A binder to this site on a rhodanese-related sulfurtransferase from Clostridium faces a mixed chemical surface. Aromatic and aliphatic side chains lie among charged and amide groups on strands and loops, so covering the nonpolar patches risks stripping water from polar groups that then need new partners. All structures and binding outcomes described here are computational estimates, and none has been measured.

Target sequence: MLNIDILQDLYKKNKKCGLGTGIQIVTAEDGSWNVFIDLFNTDYEGKIFDPVDIHKSSNNWVRCFKENQIFKGFGGTENLEDILEIFNKWLNNREAQISKLAQQY

Starting minibinder, 90 residues: GDYHYRRFIRLLRQLGRENFGDNERFQRAFPAFLEERERAYERFKRENPELGRSVAKKFVIQNRLKFAFFFWQFGLDDNLFERAFRAALQ

The binder meets the target through helices 3 and 4. Each trial changes the working design, the best found so far, and is compared with it.

## Trial 1: R64K+L65A+L89R

R64K+L65A+L89R is a far poorer predicted binder and cannot be placed reliably on the target. In the working design, Arg64 forms a salt bridge with target Asp38, while Leu65 rests against target Phe36 and Ile70. Lysine offers fewer hydrogen bonds and alanine less nonpolar surface, so either could contribute.

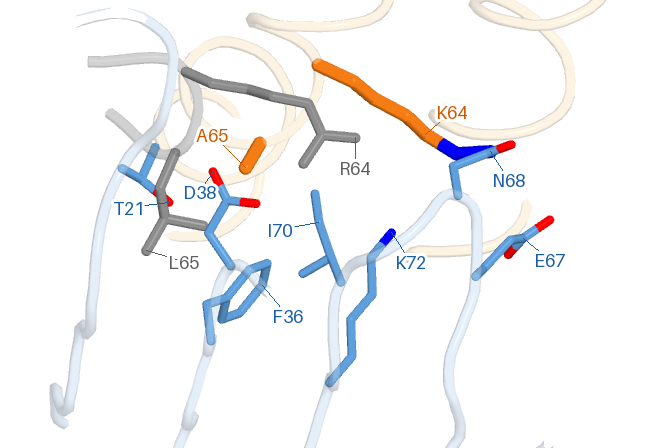
L65A and R64K near target Phe36, Asp38 and Ile70, with old side chains gray, new ones orange and target residues blue. Here and below, any dashes link polar atoms that lie close in one sampled model; the text counts only contacts that most of the models share.

## Trial 2: R64P+F69I+F85Y

R64P+F69I+F85Y gives a much poorer predicted binder of uncertain orientation. Proline cannot pair with target Asp38 and probably distorts helix 3. The other changes alter rings that lie against target Val26 and Phe36 (binder Phe69) and target Phe40 (binder Phe85).

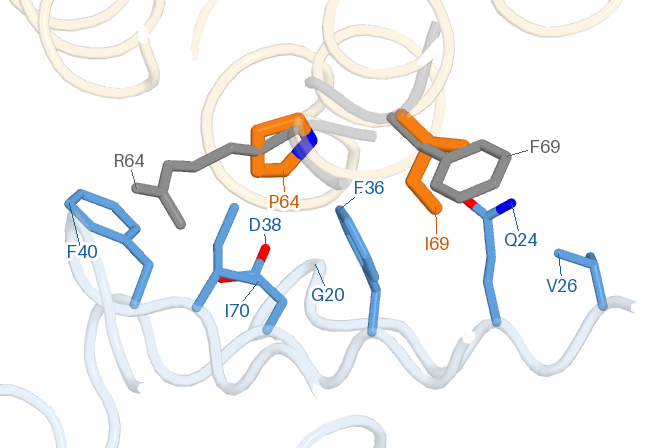
R64P and F69I, overlaid on the earlier pose, near target Val26, Phe36 and Asp38.

## Trial 3: R17E+R37K+I61R

With R17E+R37K+I61R, the design is a poorer predicted binder, without a dependable placement. Of the original residues, only Ile61 steadily touches the target, at Phe40, where a charged group plausibly suits the ring less well.

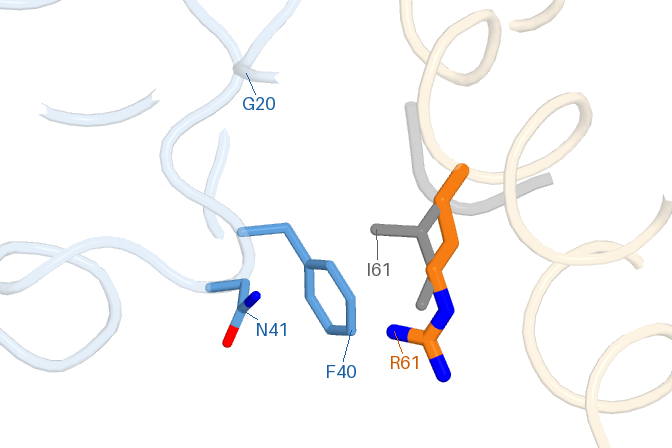
I61R near target Gly20, Phe40 and Asn41.

## Trial 4: L65Y+N79Q

L65Y+N79Q makes a far poorer predicted binder, and its position is unresolved. Tyrosine may be too bulky for the space binder Leu65 occupies against target Gly22, Phe36 and Ile70. Lengthening binder Asn79 could also disturb its hydrogen bond to target Asn68.

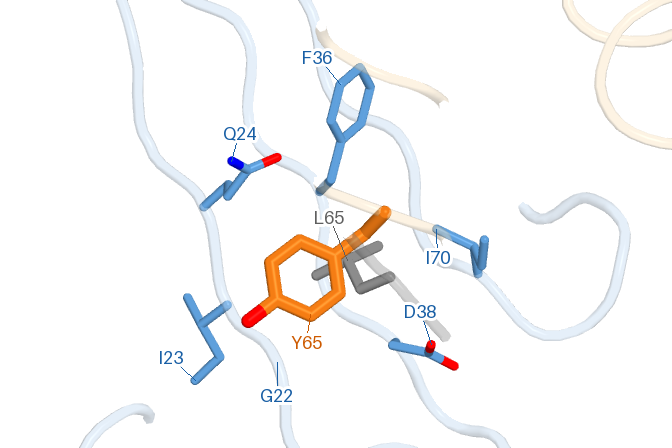
L65Y among target Gly22, Phe36, Asp38 and Ile70.

## Trial 5: F69W+D78T

F69W+D78T is a poorer predicted binder, with no trustworthy geometry. Tryptophan may crowd target Gln24, Val26 and Phe36, which binder Phe69 covers, while threonine cannot reproduce the salt bridge from binder Asp78 to target Lys72.

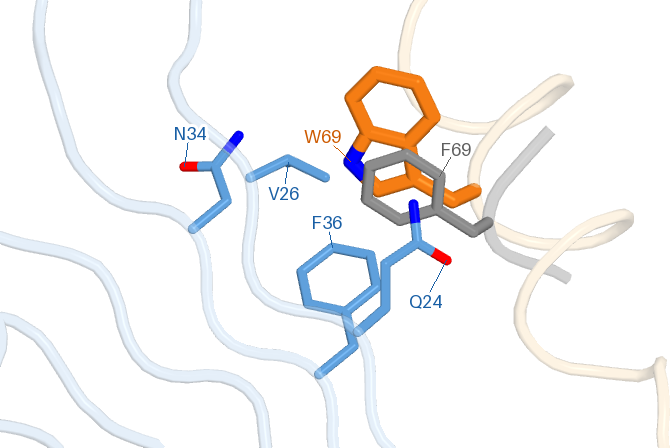
F69W near target Gln24, Val26 and Phe36.

## Trial 6: F69Y+E82W

The pair F69Y+E82W yields a poorer predicted binder, again not securely placed. Tyrosine adds a hydroxyl that may be costly to bury near target Val26, and tryptophan adds bulk where binder Glu82 meets target Asn68. Their effects cannot be separated.

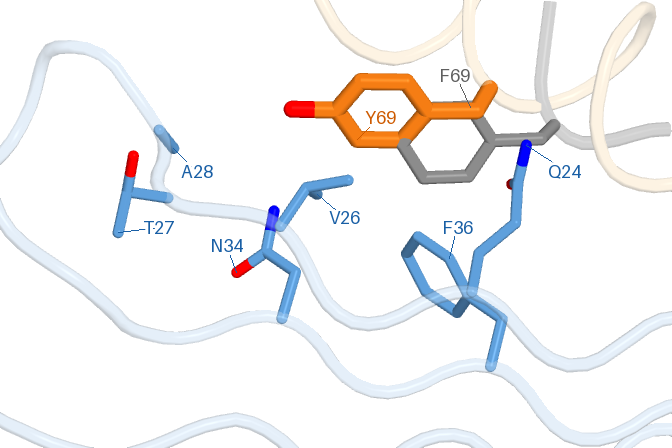
F69Y near target Gln24, Val26 and Phe36.

## Trial 7: I61H+R64A

I61H+R64A is a much poorer predicted binder, with no reliable arrangement. Alanine removes the binder Arg64 side chain, which pairs with target Asp38 and hydrogen-bonds to target Gln69 and the Asn68 backbone. That loss is a likely cause, although histidine also puts a more polar group at the contact with target Phe40.

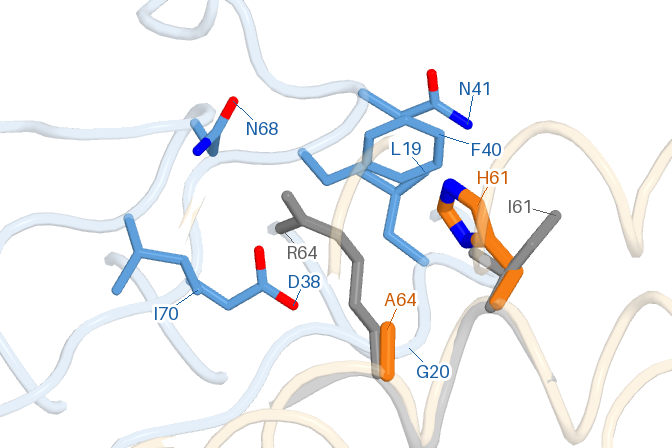
R64A and I61H, overlaid on the earlier pose, near target Asp38, Phe40 and Asn68.

## Trial 8: A68W+N79D

A68W+N79D is a far better predicted binder and becomes the working design. Binder Ala68 only grazes target Ile70, whereas Trp68 lies against target Phe36, Ile70 and Lys72. Binder Asp79 keeps the hydrogen bond to target Asn68. The indole probably fills underused space, though neither change is tested alone.

Elsewhere, binder Leu89 settles against target Phe40. Binder Arg64 loses contact with target Ile70, as does Leu65 with target Gln24, and Asp78 gives up its hydrogen bond to target Asn68.

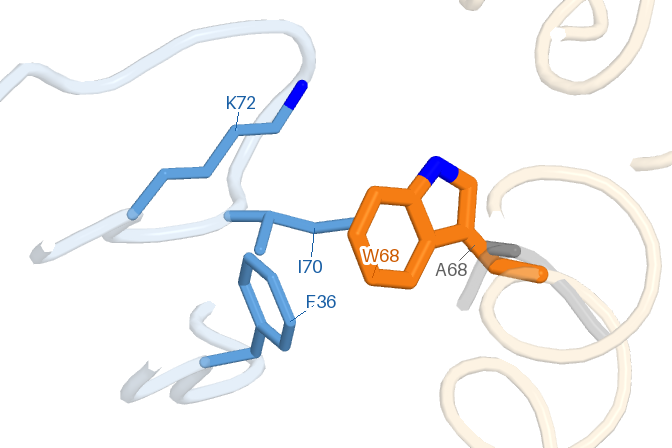
A68W near target Phe36, Ile70 and Lys72.

## Trial 9: G1D+I61R+E82N

Against the new working design, G1D+I61R+E82N is a poorer predicted binder. Binder Arg61 only brushes target Gly20 and Phe40, and binder Leu89 loses its hold on that ring. Target Asn68 gains a hydrogen bond from binder Asn82 but loses the one from Asp79. Thinner coverage of Phe40 is a plausible cause, consistent with trial 3.

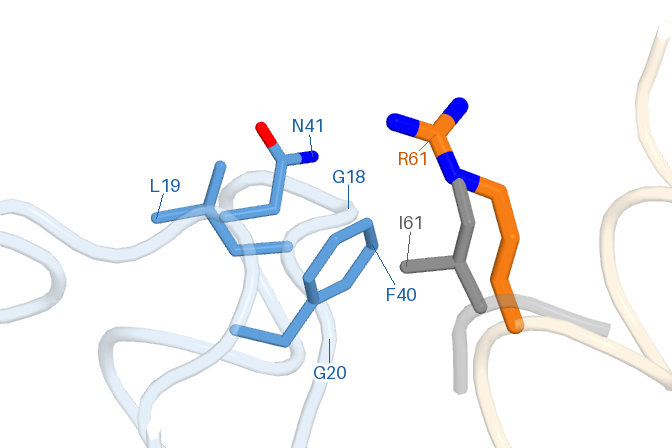
I61R near target Gly20, Phe40 and Asn41.

## Trial 10: I61F+R64L

I61F+R64L produces a far poorer predicted binder whose placement is in doubt. Both original residues touch target Phe40, and both replacements are nonpolar, but leucine cannot bridge to target Asp38. Hydrophobic bulk appears to be no substitute for the arginine's polar network.

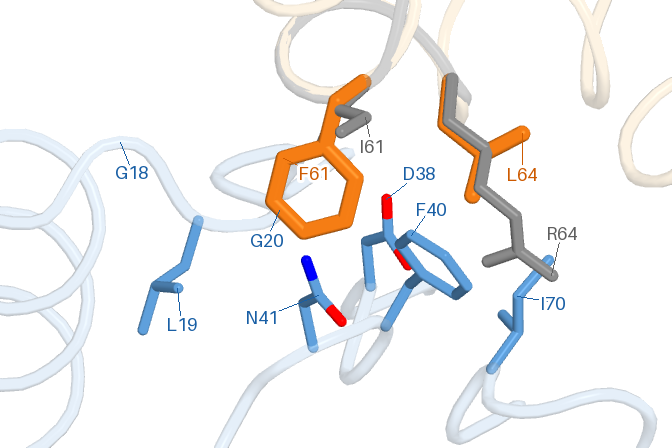
R64L and I61F, overlaid on the earlier pose, near target Asp38 and Phe40.

## Trial 11: F69R+W72R+E82D

F69R+W72R+E82D is a much poorer predicted binder and lacks a credible docked position. Binder Phe69 and Trp72 together cover target Val26, Phe36 and Phe74. Arginines would bring charge onto this nonpolar patch and might be repelled by target Lys72.

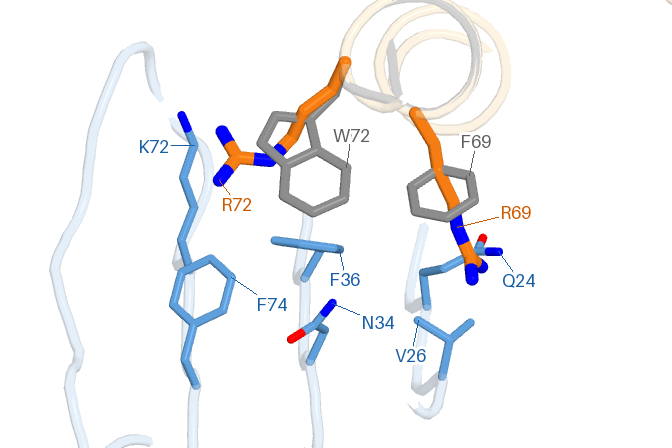
W72R and F69R, overlaid on the earlier pose, near target Phe36, Lys72 and Phe74.

## Trial 12: D78N+L89K

D78N+L89K leaves a far poorer predicted binder, with an ill-defined complex. Asparagine lacks the charge that pairs binder Asp78 with target Lys72, and lysine replaces a nonpolar partner of target Phe40. Either loss could be responsible.

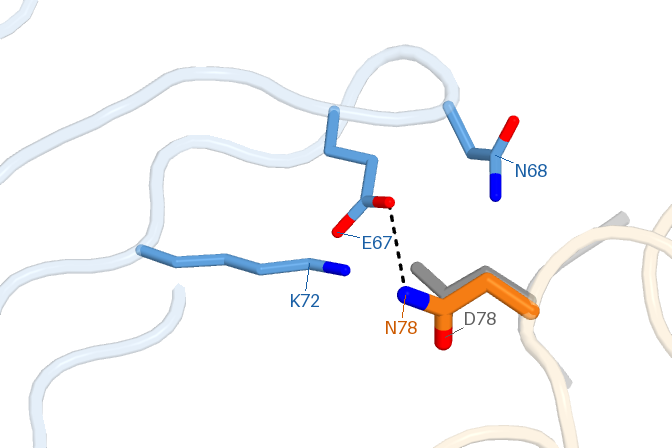
D78N near target Glu67, Asn68 and Lys72.

## Trial 13: L51D+A87E

L51D+A87E is a comparable predicted binder and is not kept. Neither position, one in a loop and one in helix 4, steadily contacts the target before or after, which may explain why the added charges are tolerated.

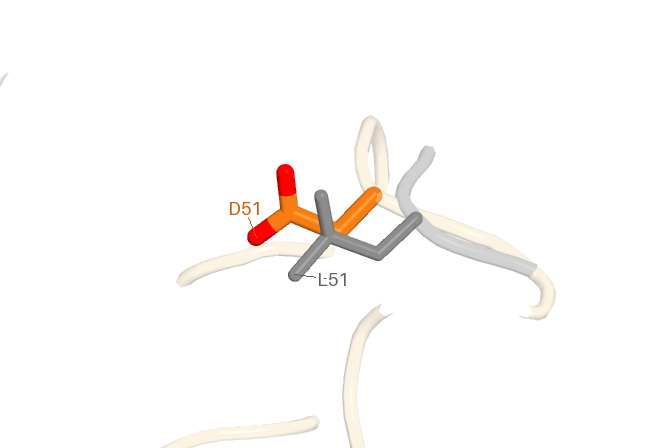
L51D, with no target residue close enough to draw.

## Trial 14: E18K+P31A+E82A

E18K+P31A+E82A gives a better predicted binder and is carried forward. Binder Ala82 still touches target Asn68, while positions 18 and 31, in helices 1 and 2, make no lasting target contact. Binder Arg64 regains target Ile70, and Asp78 its hydrogen bond to target Asn68, although binder Asp79 now approaches the like charge of target Glu67.

Removing a carboxylate near this acidic cluster may help, as may relieving helix 2 of a proline, but the contributions are not separable.

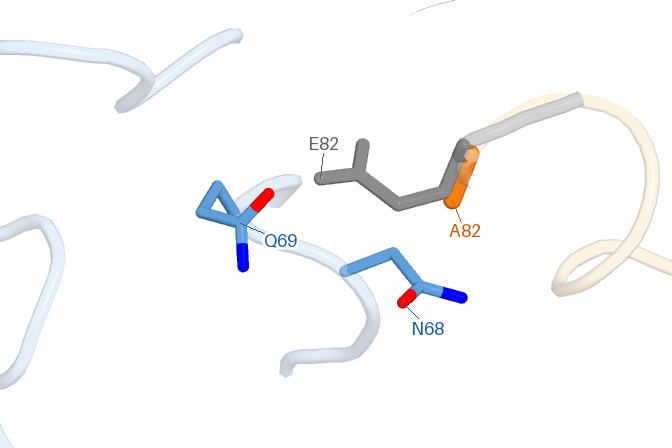
E82A near target Asn68 and Gln69.

## Trial 15: I9E+G16A+K57L

Predicted binding is essentially unchanged by I9E+G16A+K57L, so the working design stands. These positions in helices 1 and 3 have no persistent target partner in either version.

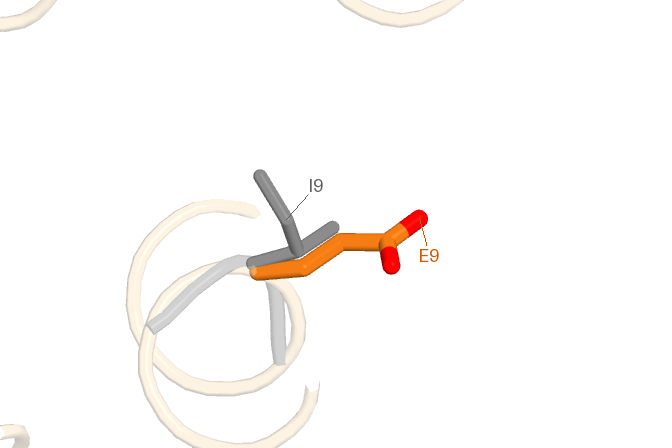
I9E, with no target residue near enough to show.

## Trial 16: R17E+A56S+F67Y

R17E+A56S+F67Y is a similar predicted binder and is set aside. None of the old or new residues consistently engages the target, even at binder position 67, next to Trp68. Tolerance of R17E here supports I61R as the likelier liability in trial 3.

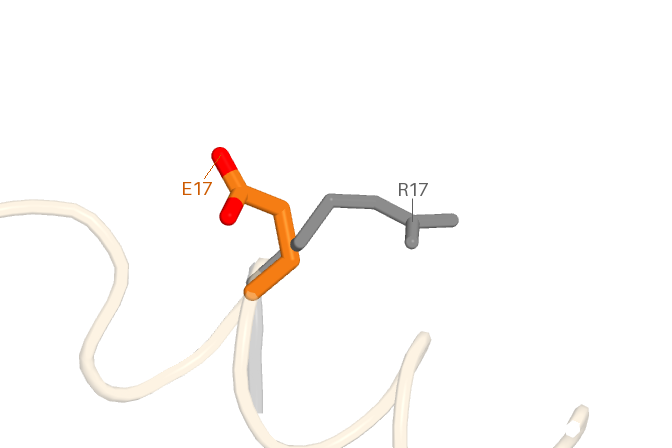
R17E, with no target residue within drawing range.

## Trial 17: I9E+G21R+A32E

With I9E+G21R+A32E, predicted binding stays about level, and the changes are dropped. The new charges, in helices 1 and 2 and the loop between them, find no regular target partner.

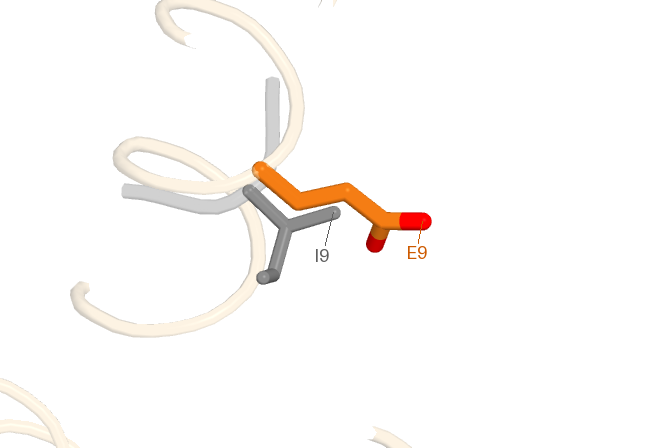
I9E, too far from the target for its residues to appear.

## Trial 18: A32E+S54N+A87E

A32E+S54N+A87E makes a roughly equivalent predicted binder and is not adopted. These positions in helices 2, 3 and 4 remain outside the stable interface, where polar groups can presumably stay hydrated.

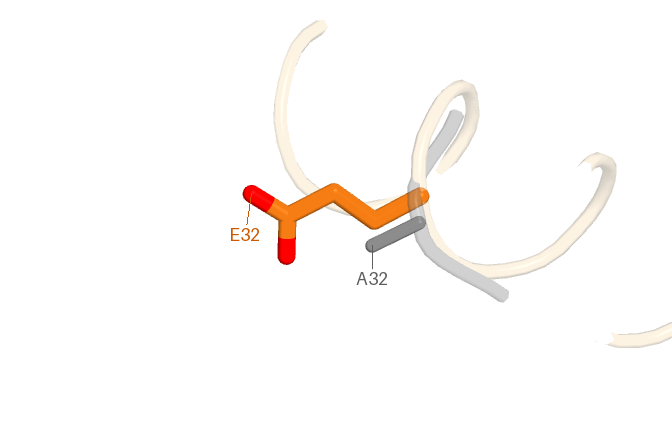
A32E, with no target residue close enough to draw.

## The final design and what the target favors

The best design comes from trial 14. It carries E18K+P31A+A68W+N79D+E82A and is a far better predicted binder than the start, with a confidently modelled interface.

Final sequence: GDYHYRRFIRLLRQLGRKNFGDNERFQRAFAAFLEERERAYERFKRENPELGRSVAKKFVIQNRLKFWFFFWQFGLDDDLFARAFRAALQ

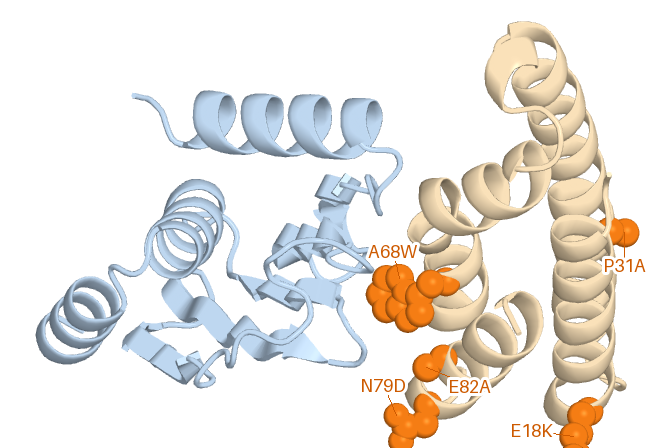
The final complex, with the target pale blue, the binder pale orange and side chains that differ from the start as orange spheres.

The predictions favor a nonpolar face on helix 3, with binder Leu65, Trp68, Phe69 and Trp72 gathered around target Phe36, while binder Ile61, Phe85 and Leu89 cover target Phe40. Complementary charges accompany these patches: binder Arg64 pairs with target Asp38, and binder Asp78 with target Lys72. Beside target Asn68, the favored design has a hydrogen-bonding side chain at binder position 79 and a small one at 82.

Because the changes come in groups, preferences at single positions are inferences. The predictions disfavor replacing binder Arg64 or Asp78, shrinking or enlarging Leu65, substituting Phe69 even with another aromatic, and placing positive charge at 61, 69, 72 or 89. Added bulk appears most useful where a small residue falls short of the target, as at binder position 68, whereas changes confined to positions outside the interface leave predicted binding about the same.